Design review of a minibinder against a DUF4375 domain-containing protein

The target was a DUF4375 domain-containing protein.

Target sequence: MITINMLTQNQKLSDFEDVIAFFDKIYKCIPCESELSTKLDRNAFYAFVVIHTISHWQSDGWCNLLWNYATAKYVVPAMKAVNLPQIADAFEQVEQTYPFSYSECENEKELCSLGNFIENPRQKRKYISSERLLSMSDEQRQTYSKNFLAKLQILDELVTPLWDYQAPEQEIWQPVIDFINQHIEKQSI

Starting binder sequence: RLSMKERRKERKKLLREFLRENFGLDDFDFDFHRRYFDHNPDHRFSYRELTFFFLLFLRYMRRLN

A model of the two together, with the target as the first chain:
């Protein structure tokens, strides 16, 4: 397993450039995204999930982030681990609007199908491969979508002052920097 | 102040310009790739590669301000 100590070479991170370097080492060590949760130790993987979540939100908002099969089900525990429990709770409230949880998704196609079902209730049915989603009425789909968008707006308004690029860069990344640094152990001798 | 939708549209525009100018990535539809992932059989970048490009973009955006 690849640990935070191995990725950092026992050197504490100071700023965003160090966050980039930490992520770059993970990418070079483990090029297959589906292997990250098993090849990284738990804390290194949670740090990756937080970095991934913040960077994707800043660049493109929620539309890819919510439906990433490798990471979406780990966002809640990762945000808790880096001491962002309000964000974890708001993200969990978004998940609770789904007709099934991230853990109930069997594969990437089903999760993408959920996204196509709930983000836009007029999205063509050919993008929905889940039988349980296809069996729902237009009225049920409209209700799920309305509730999802309402909870997503609450989450979005919560993170905007914290993660927007107009916020101080050090403050955006400090929680994940602190988490990584807490898990660095000095090697004896 | 711009709305959240207007801010996202502006960020996506800047991101596409950044990728085109710095990496020559003008033949890839990022919106289609991200929204319709299971219908895009030629994925040039993994989610980790996209995250790396996003981190470089965020560094670039900070230097503009």
């Amino acid at each position: 397993m690849i640990t935070i100590n191995m990725l950092t070479q026992n050197q504490k991170l100071s700023d965003f450039e160090d966050v980039i370097a930490f992520f770059d080492k993970i990418y070079k060590c483990i090029p297959c995204e589906s292997e990250l949760s098993t090849k990284l130790d738990r804390n290194a993987f949670y740090a990756f999930v937080v970095i991934h979540t913040i960077s994707h939100w800043q660049s493109d908002g929620w539309c890819n982030l919510l439906w990433n099969y490798a990471t979406a089900k780990y966002v809640v525990p990762a945000m808790k681990a880096v001491n962002l429990p309000q964000i974890a709770d708001a993200f969990e409230q978004v998940e609770q609007t789904y007709p099934f949880s991230y853990s109930e998704c069997e594969n990437e196609k089903e999760l993408c199908s959920l996204g196509n079902f709930i983000e836009n209730p007029r999205q063509k049915r050919k993008y929905i491969s889940s039988e349980r989603l296809l069996s729902m009425s237009d009225e049920q789909r409209q209700t799920y979508s309305k509730n999802f968008l309402a909870k997503l707006q609450i989450l979005d308004e919560l993170v905007t002052p914290l993660w927007d690029y107009q916020a101080p860069e050090q403050e955006i990344w400090q929680p994940v920097i602190d988490f990584i640094n807490q898990h660095i152990e000095k090697q004896s001798i | 102040r711009l709305s959240m939708k207007e801010r996202r549209k502006e960020r996506k525009k800047l991101l596409r310009e950044f990728l085109r100018e710095n990496f020559g990535l003008d033949d890839f539809d990022f919106d289609f790739h991200r929204r319709y992932f299971d219908h895009n059989p030629d994925h040039r970048f993994s989610y980790r590669e996209l995250t790396f490009f996003f981190l470089l973009f965020l560094r670039y955006m900070r230097r503009l301000n």

All structures and binding effects described here were predicted by computation, and none was measured.

Design 1 swapped H to Q at position 39, in a binder loop, and F to I at position 54, in the binder's third helix. The starting binder could not be placed reliably on the target, so neither residue had known partners. Predicted affinity held level, the placement stayed uncertain, and the start remained the running best.

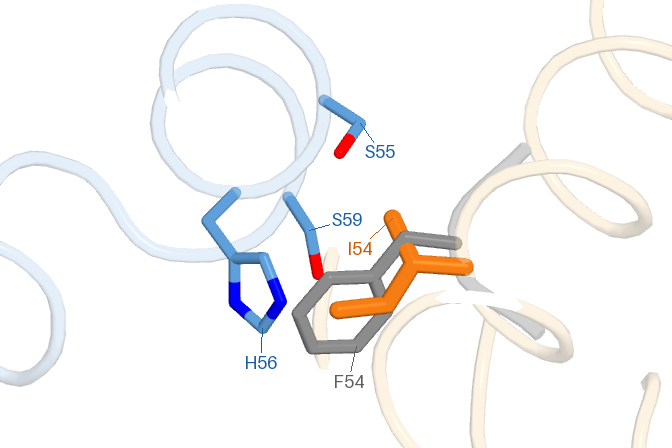
F to I at position 54 beside target S55, H56 and S59, with the old side chain gray, the new one orange and target residues blue. Each close-up shows one of several predicted models, with close polar atoms joined by dashes; the description keeps to bonds found in a majority of the models.

Design 2 swapped R to Y at position 34, in the second helix, and N to A at position 65, the chain's end, again without known partners. The score hardly moved and no dependable pose emerged, so neither swap was kept.

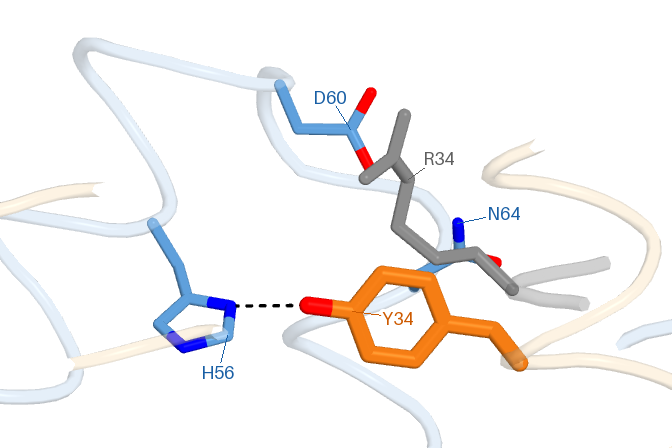
R to Y at position 34, with target H56, D60 and N64.

Design 3 tried R to Y at position 34 alone. It tied with the start by the score and was set aside, still without a pose to interpret.

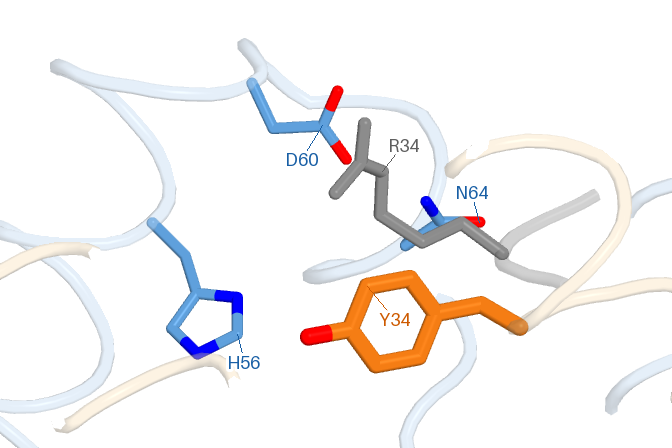
The single swap of R to Y at position 34, near target H56, D60 and N64.

Design 4 swapped L to I at position 58, in the third helix, where contacts were likewise unknown. Predicted affinity rose, and this became the running best. The binder now had a defined pose, with I58 against target F16, S55, Q58 and Y165. Isoleucine branches closer to the backbone than leucine and may have fitted this partly aromatic patch better.

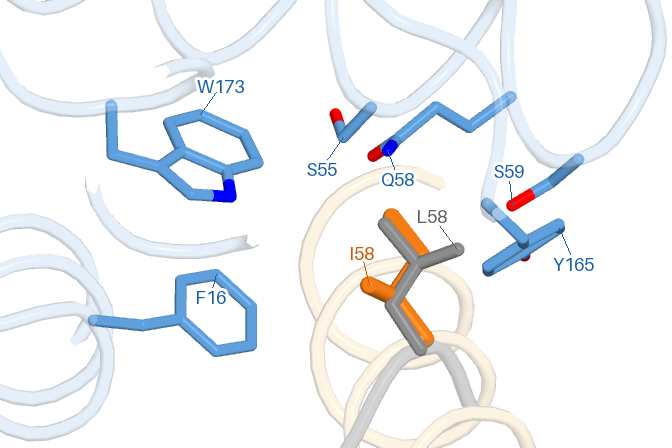
L to I at position 58, among target F16, S55, Q58, Y165 and W173.

Design 5 swapped E to L at position 49 and R to Q at position 59, both in the third helix. E49 had hydrogen-bonded to target Y27, while R59 had formed a salt bridge with target E17 and touched I20. Predicted affinity was essentially unchanged, and the swaps were dropped. L49 lost hold of the target, and Q59 lay against target F16 and I20. New contacts from the second helix may have offset the lost polar bonds.

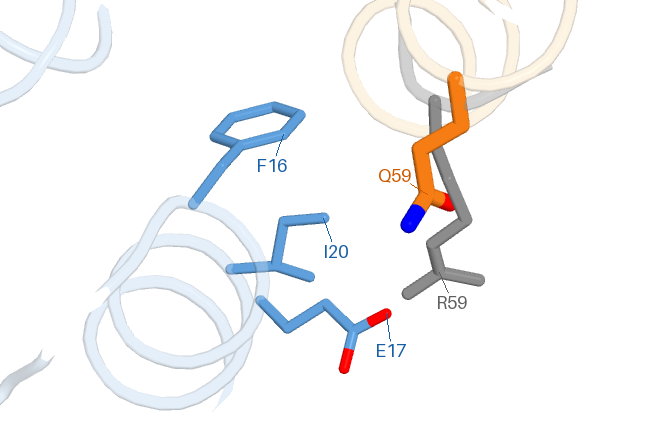
R to Q at position 59, with target F16, E17 and I20.

Design 6 swapped F to K at position 57, a third-helix residue that had rested on target S59. Predicted affinity fell steeply, and the binder no longer had a reliable placement. A flexible, charged chain was probably a poor substitute for the nonpolar ring, though the ring's modest target contact did not explain so large a loss.

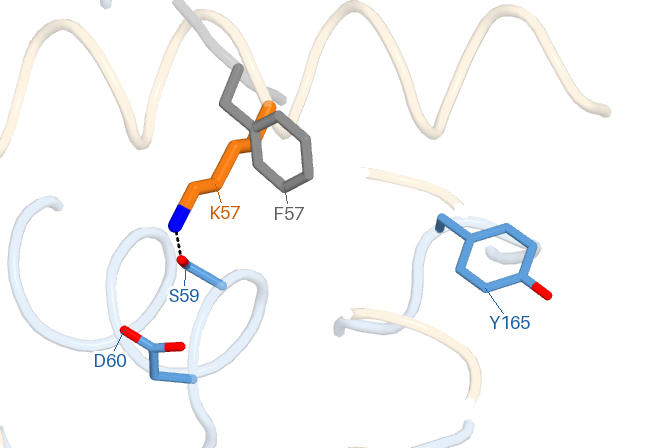
F to K at position 57, with target S59, D60 and Y165.

Design 7 swapped M to K at position 4, in the first helix, and F to D at position 57. M4 had lain against target L152, Q153 and D156, and F57 against target S59. The result was far inferior by the score, and the pose again became uncertain. Position 57 seemed to tolerate neither charge, although the swap at position 4 could have contributed here.

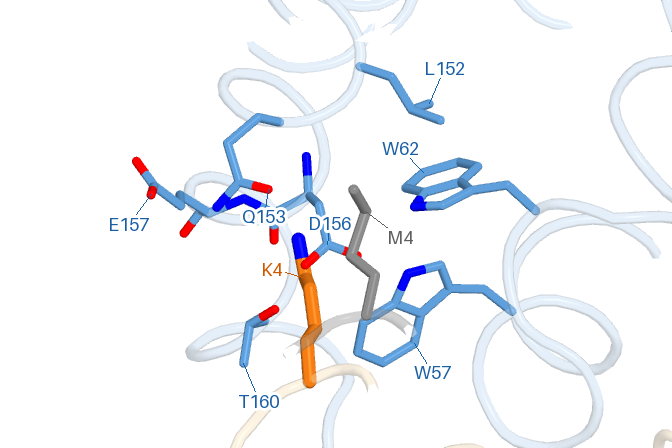
M to K at position 4, laid onto the earlier pose, near target W57, L152, Q153 and D156.

Design 8 swapped Y to W at position 47 and R to M at position 48, in the third helix. Y47 had touched target N64 and N68. R48 had lain among target F23, Y27, P31, L36 and F48, hydrogen-bonding to the backbone of Y27, I30 and P31. Predicted affinity rose, and both swaps entered the running best. W47 kept its partners and added target E33 and H56. M48 gave up the hydrogen bonds and nestled among target F23, I26, Y27, E33, L36 and F48. A broader ring and an uncharged chain in a largely hydrophobic pocket were both plausible gains, but neither was tested alone.

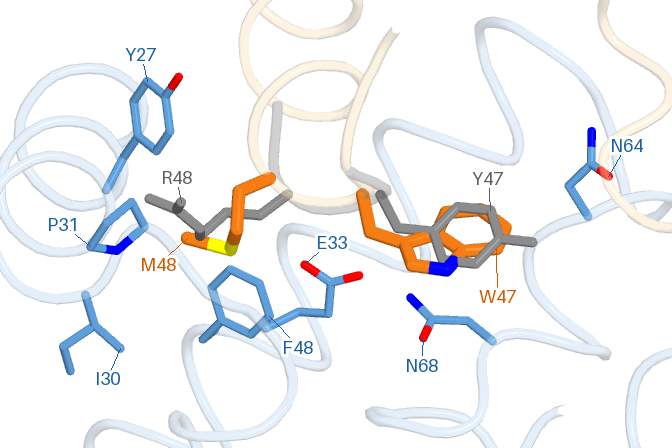
Y to W at position 47 and R to M at position 48, with target Y27, E33, F48, N64 and N68.

Design 9 swapped R to I at position 7, in the first helix, and F to M at position 30, in a loop. R7 had touched target W57 and paired with D156, and the backbone of F30 had bonded to target N64. The score stayed about level, so the running best stood. Neither new residue held a lasting contact, but binder K12 gained a salt bridge to target D60, perhaps compensating.

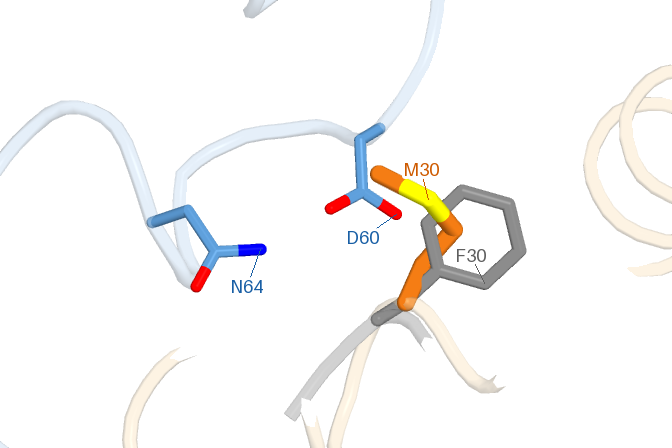
F to M at position 30, with target D60 and N64.

Design 10 swapped R to N at position 11, in the first helix, and M to L at position 61, in the third. R11 had formed a salt bridge with target D164 and bonded to the backbone of Q58, and both old residues had touched target Y165. Predicted affinity fell. Target Y165 stayed in contact with L61 but parted from binder I58, and N11 only grazed the surface. Losing arginine's reach and charge was the likelier cause, though the swaps were not separated.

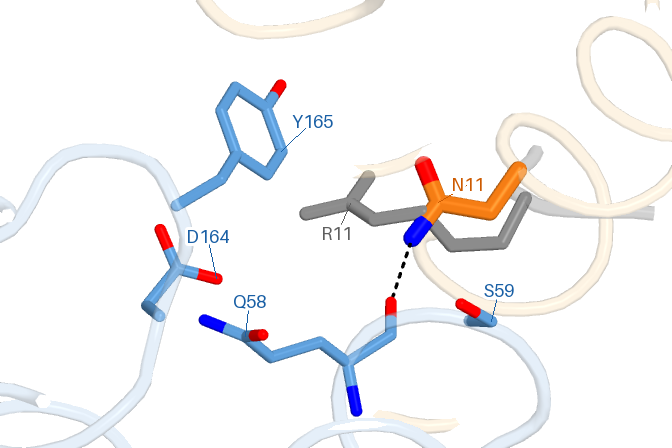
R to N at position 11, with target Q58, S59, D164 and Y165.

Design 11 swapped K to Q at position 12, in the first helix, and R to Y at position 35, in the second. K12 had only brushed target D60, and R35 had no consistent partner. This design was superior by the score and became the running best. Q12 hydrogen-bonded to target D60, while Y35 stayed unengaged. Binder R11 also gained contacts with target W57 and S59, and binder H33 a hydrogen bond to target N64. The amide may have settled this polar network, but an indirect effect of Y35 remained possible.

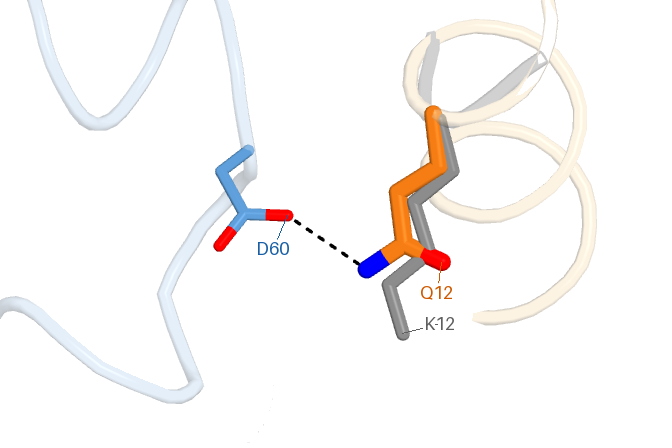
K to Q at position 12, with target D60.

Design 12 returned to F to I at position 54, this time alone. In the third helix, F54 had spanned target S55, H56, S59 and D60. Predicted affinity fell. I54 no longer reached target D60, and binder R8 lost its bonds to that residue too, despite new contacts elsewhere. The larger ring probably supported the arrangement around D60, a role that the uncertain pose of design 1 could not reveal.

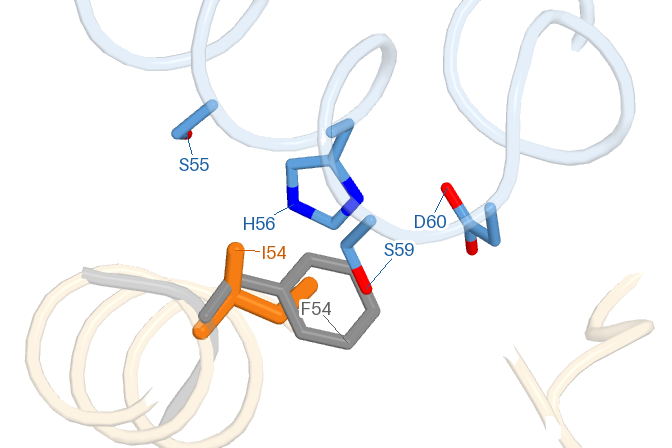
F to I at position 54, with target S55, H56, S59 and D60.

Design 13 swapped H to F at loop position 39 and E to L at third-helix position 49. H39 had no regular partner, and E49 by now only skimmed target Y27. Predicted affinity barely shifted, and neither swap was kept. F39 stayed free and L49 leaned on target Y27, suggesting that both positions were peripheral.

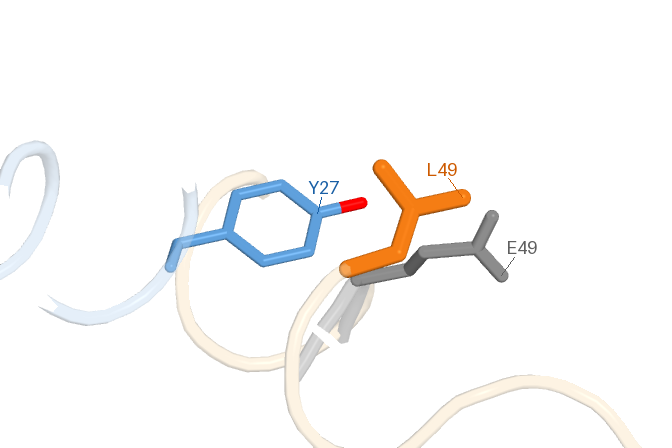
E to L at position 49, with target Y27.

Design 14 swapped F to M at loop position 30 and F to E at position 32, in the second helix. Both had bonded to target N64 through their backbones, with the F30 ring on target D60 and the F32 ring on N64. The score was about even, leaving the running best in place. M30 preserved the backbone bond and touched both target residues, while E32 disengaged. A new salt bridge from binder R34 to target E119 may have helped balance the loss.

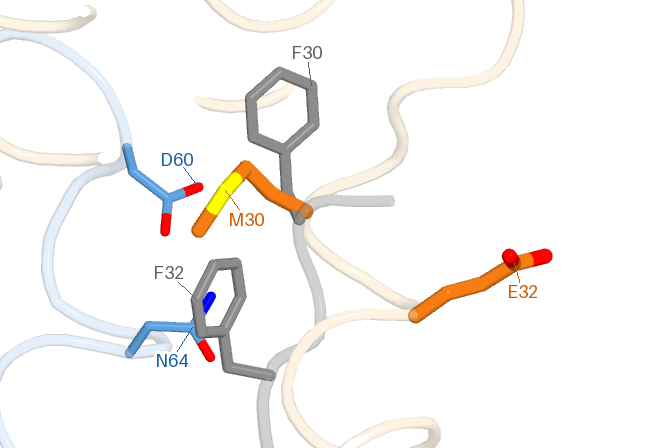
F to M at position 30 and F to E at position 32, with target D60 and N64.

Design 15 swapped F to R at position 37, a second-helix residue that had lain against target K109, Y127 and S129. Predicted affinity held steady, and the swap was not kept. R37 found no stable partner, so the ring's contacts apparently contributed little.

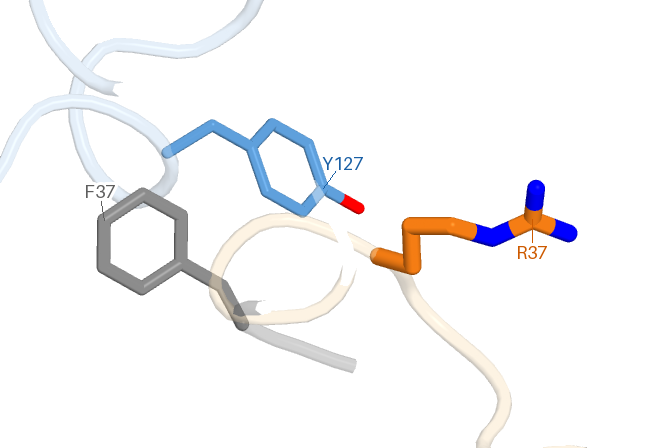
F to R at position 37 near target Y127, with the old binder laid onto the new pose.

Design 16 swapped R to Y at position 8, in the first helix, and F to R at position 52, in the third. R8 had held target D60 by a salt bridge and a backbone hydrogen bond, and F52 had rested on target F23 and Y27. The pair proved inferior by the score. Y8 still touched target D60 and C63 but made neither bond. R52 kept the aromatic neighbors and added a salt bridge to target D24. Either the lost pairing with D60 or a charge beside those rings could have been responsible.

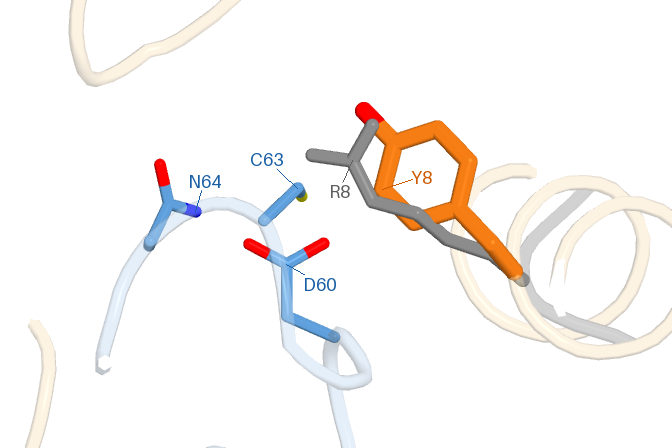
R to Y at position 8, with target D60, C63 and N64.

Design 17 swapped N to S at position 40, a loop residue with no persistent target contact. Predicted affinity was much the same, and the running best stood. S40 was equally unengaged, which probably explained the indifference.

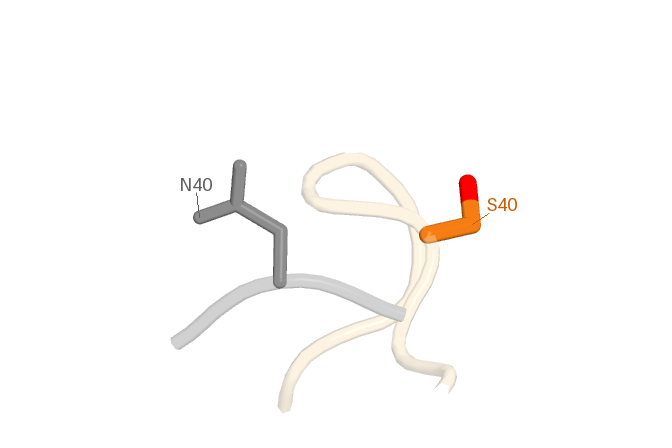
N to S at position 40, with the old binder laid onto the new pose and no target residue close enough to draw.

Design 18 swapped H to Y at position 33, in the second helix, and T to H at position 51, in the third. H33 had sat among target C63, W67, C112 and G115, hydrogen-bonding to N64, N116 and E119. T51 had touched target F23 and bonded to H56. Predicted affinity fell. Y33 left that site for target H56 and N64, while H51 bonded to target E33 instead of H56. Tyrosine may have been too large for the histidine's niche, though either swap could have driven the rearrangement.

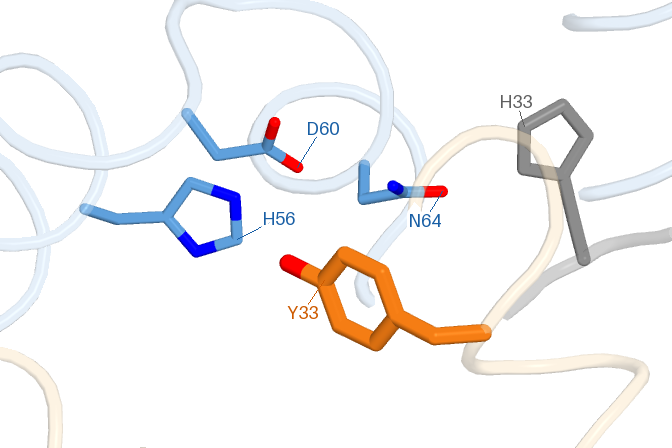
H to Y at position 33 near target H56, D60 and N64, with the old binder laid onto the new pose.

The best overall was design 11, far superior to the start by the score and with a confidently predicted interface. It carried Q12, Y35, W47, M48 and I58.

Final binder sequence: RLSMKERRKERQKLLREFLRENFGLDDFDFDFHRYYFDHNPDHRFSWMELTFFFLLFIRYMRRLN

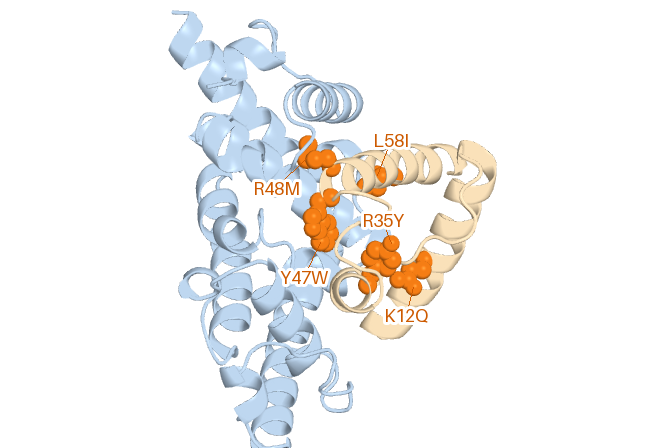
The whole final complex, with the target pale blue, the binder pale orange and the side chains that differ from the start as orange spheres.

The predictions favored a largely nonpolar third helix on the binder. Single swaps supported isoleucine at 58, against target F16 and Y165, and phenylalanine at 54 and 57, along the target stretch from S55 to D60. Tryptophan at 47, by target H56 and N64, and methionine at 48, in the pocket around target F23 and Y27, were favored as a pair.

Around that core, paired swaps pointed less firmly to polar partners: arginine at 8 and glutamine at 12 for target D60, arginine at 11 for target D164, and histidine at 33 for target N116 and E119. They also favored leaving binder T51 and F52 in place. Binder positions 7, 30, 32, 37, 39, 40, 49 and 59 accepted the replacements tried with little net change. The predictions argued most strongly against a charge at 57, and also against a smaller side chain at 54 and combinations that broke the bonds made by binder R8, R11 or H33.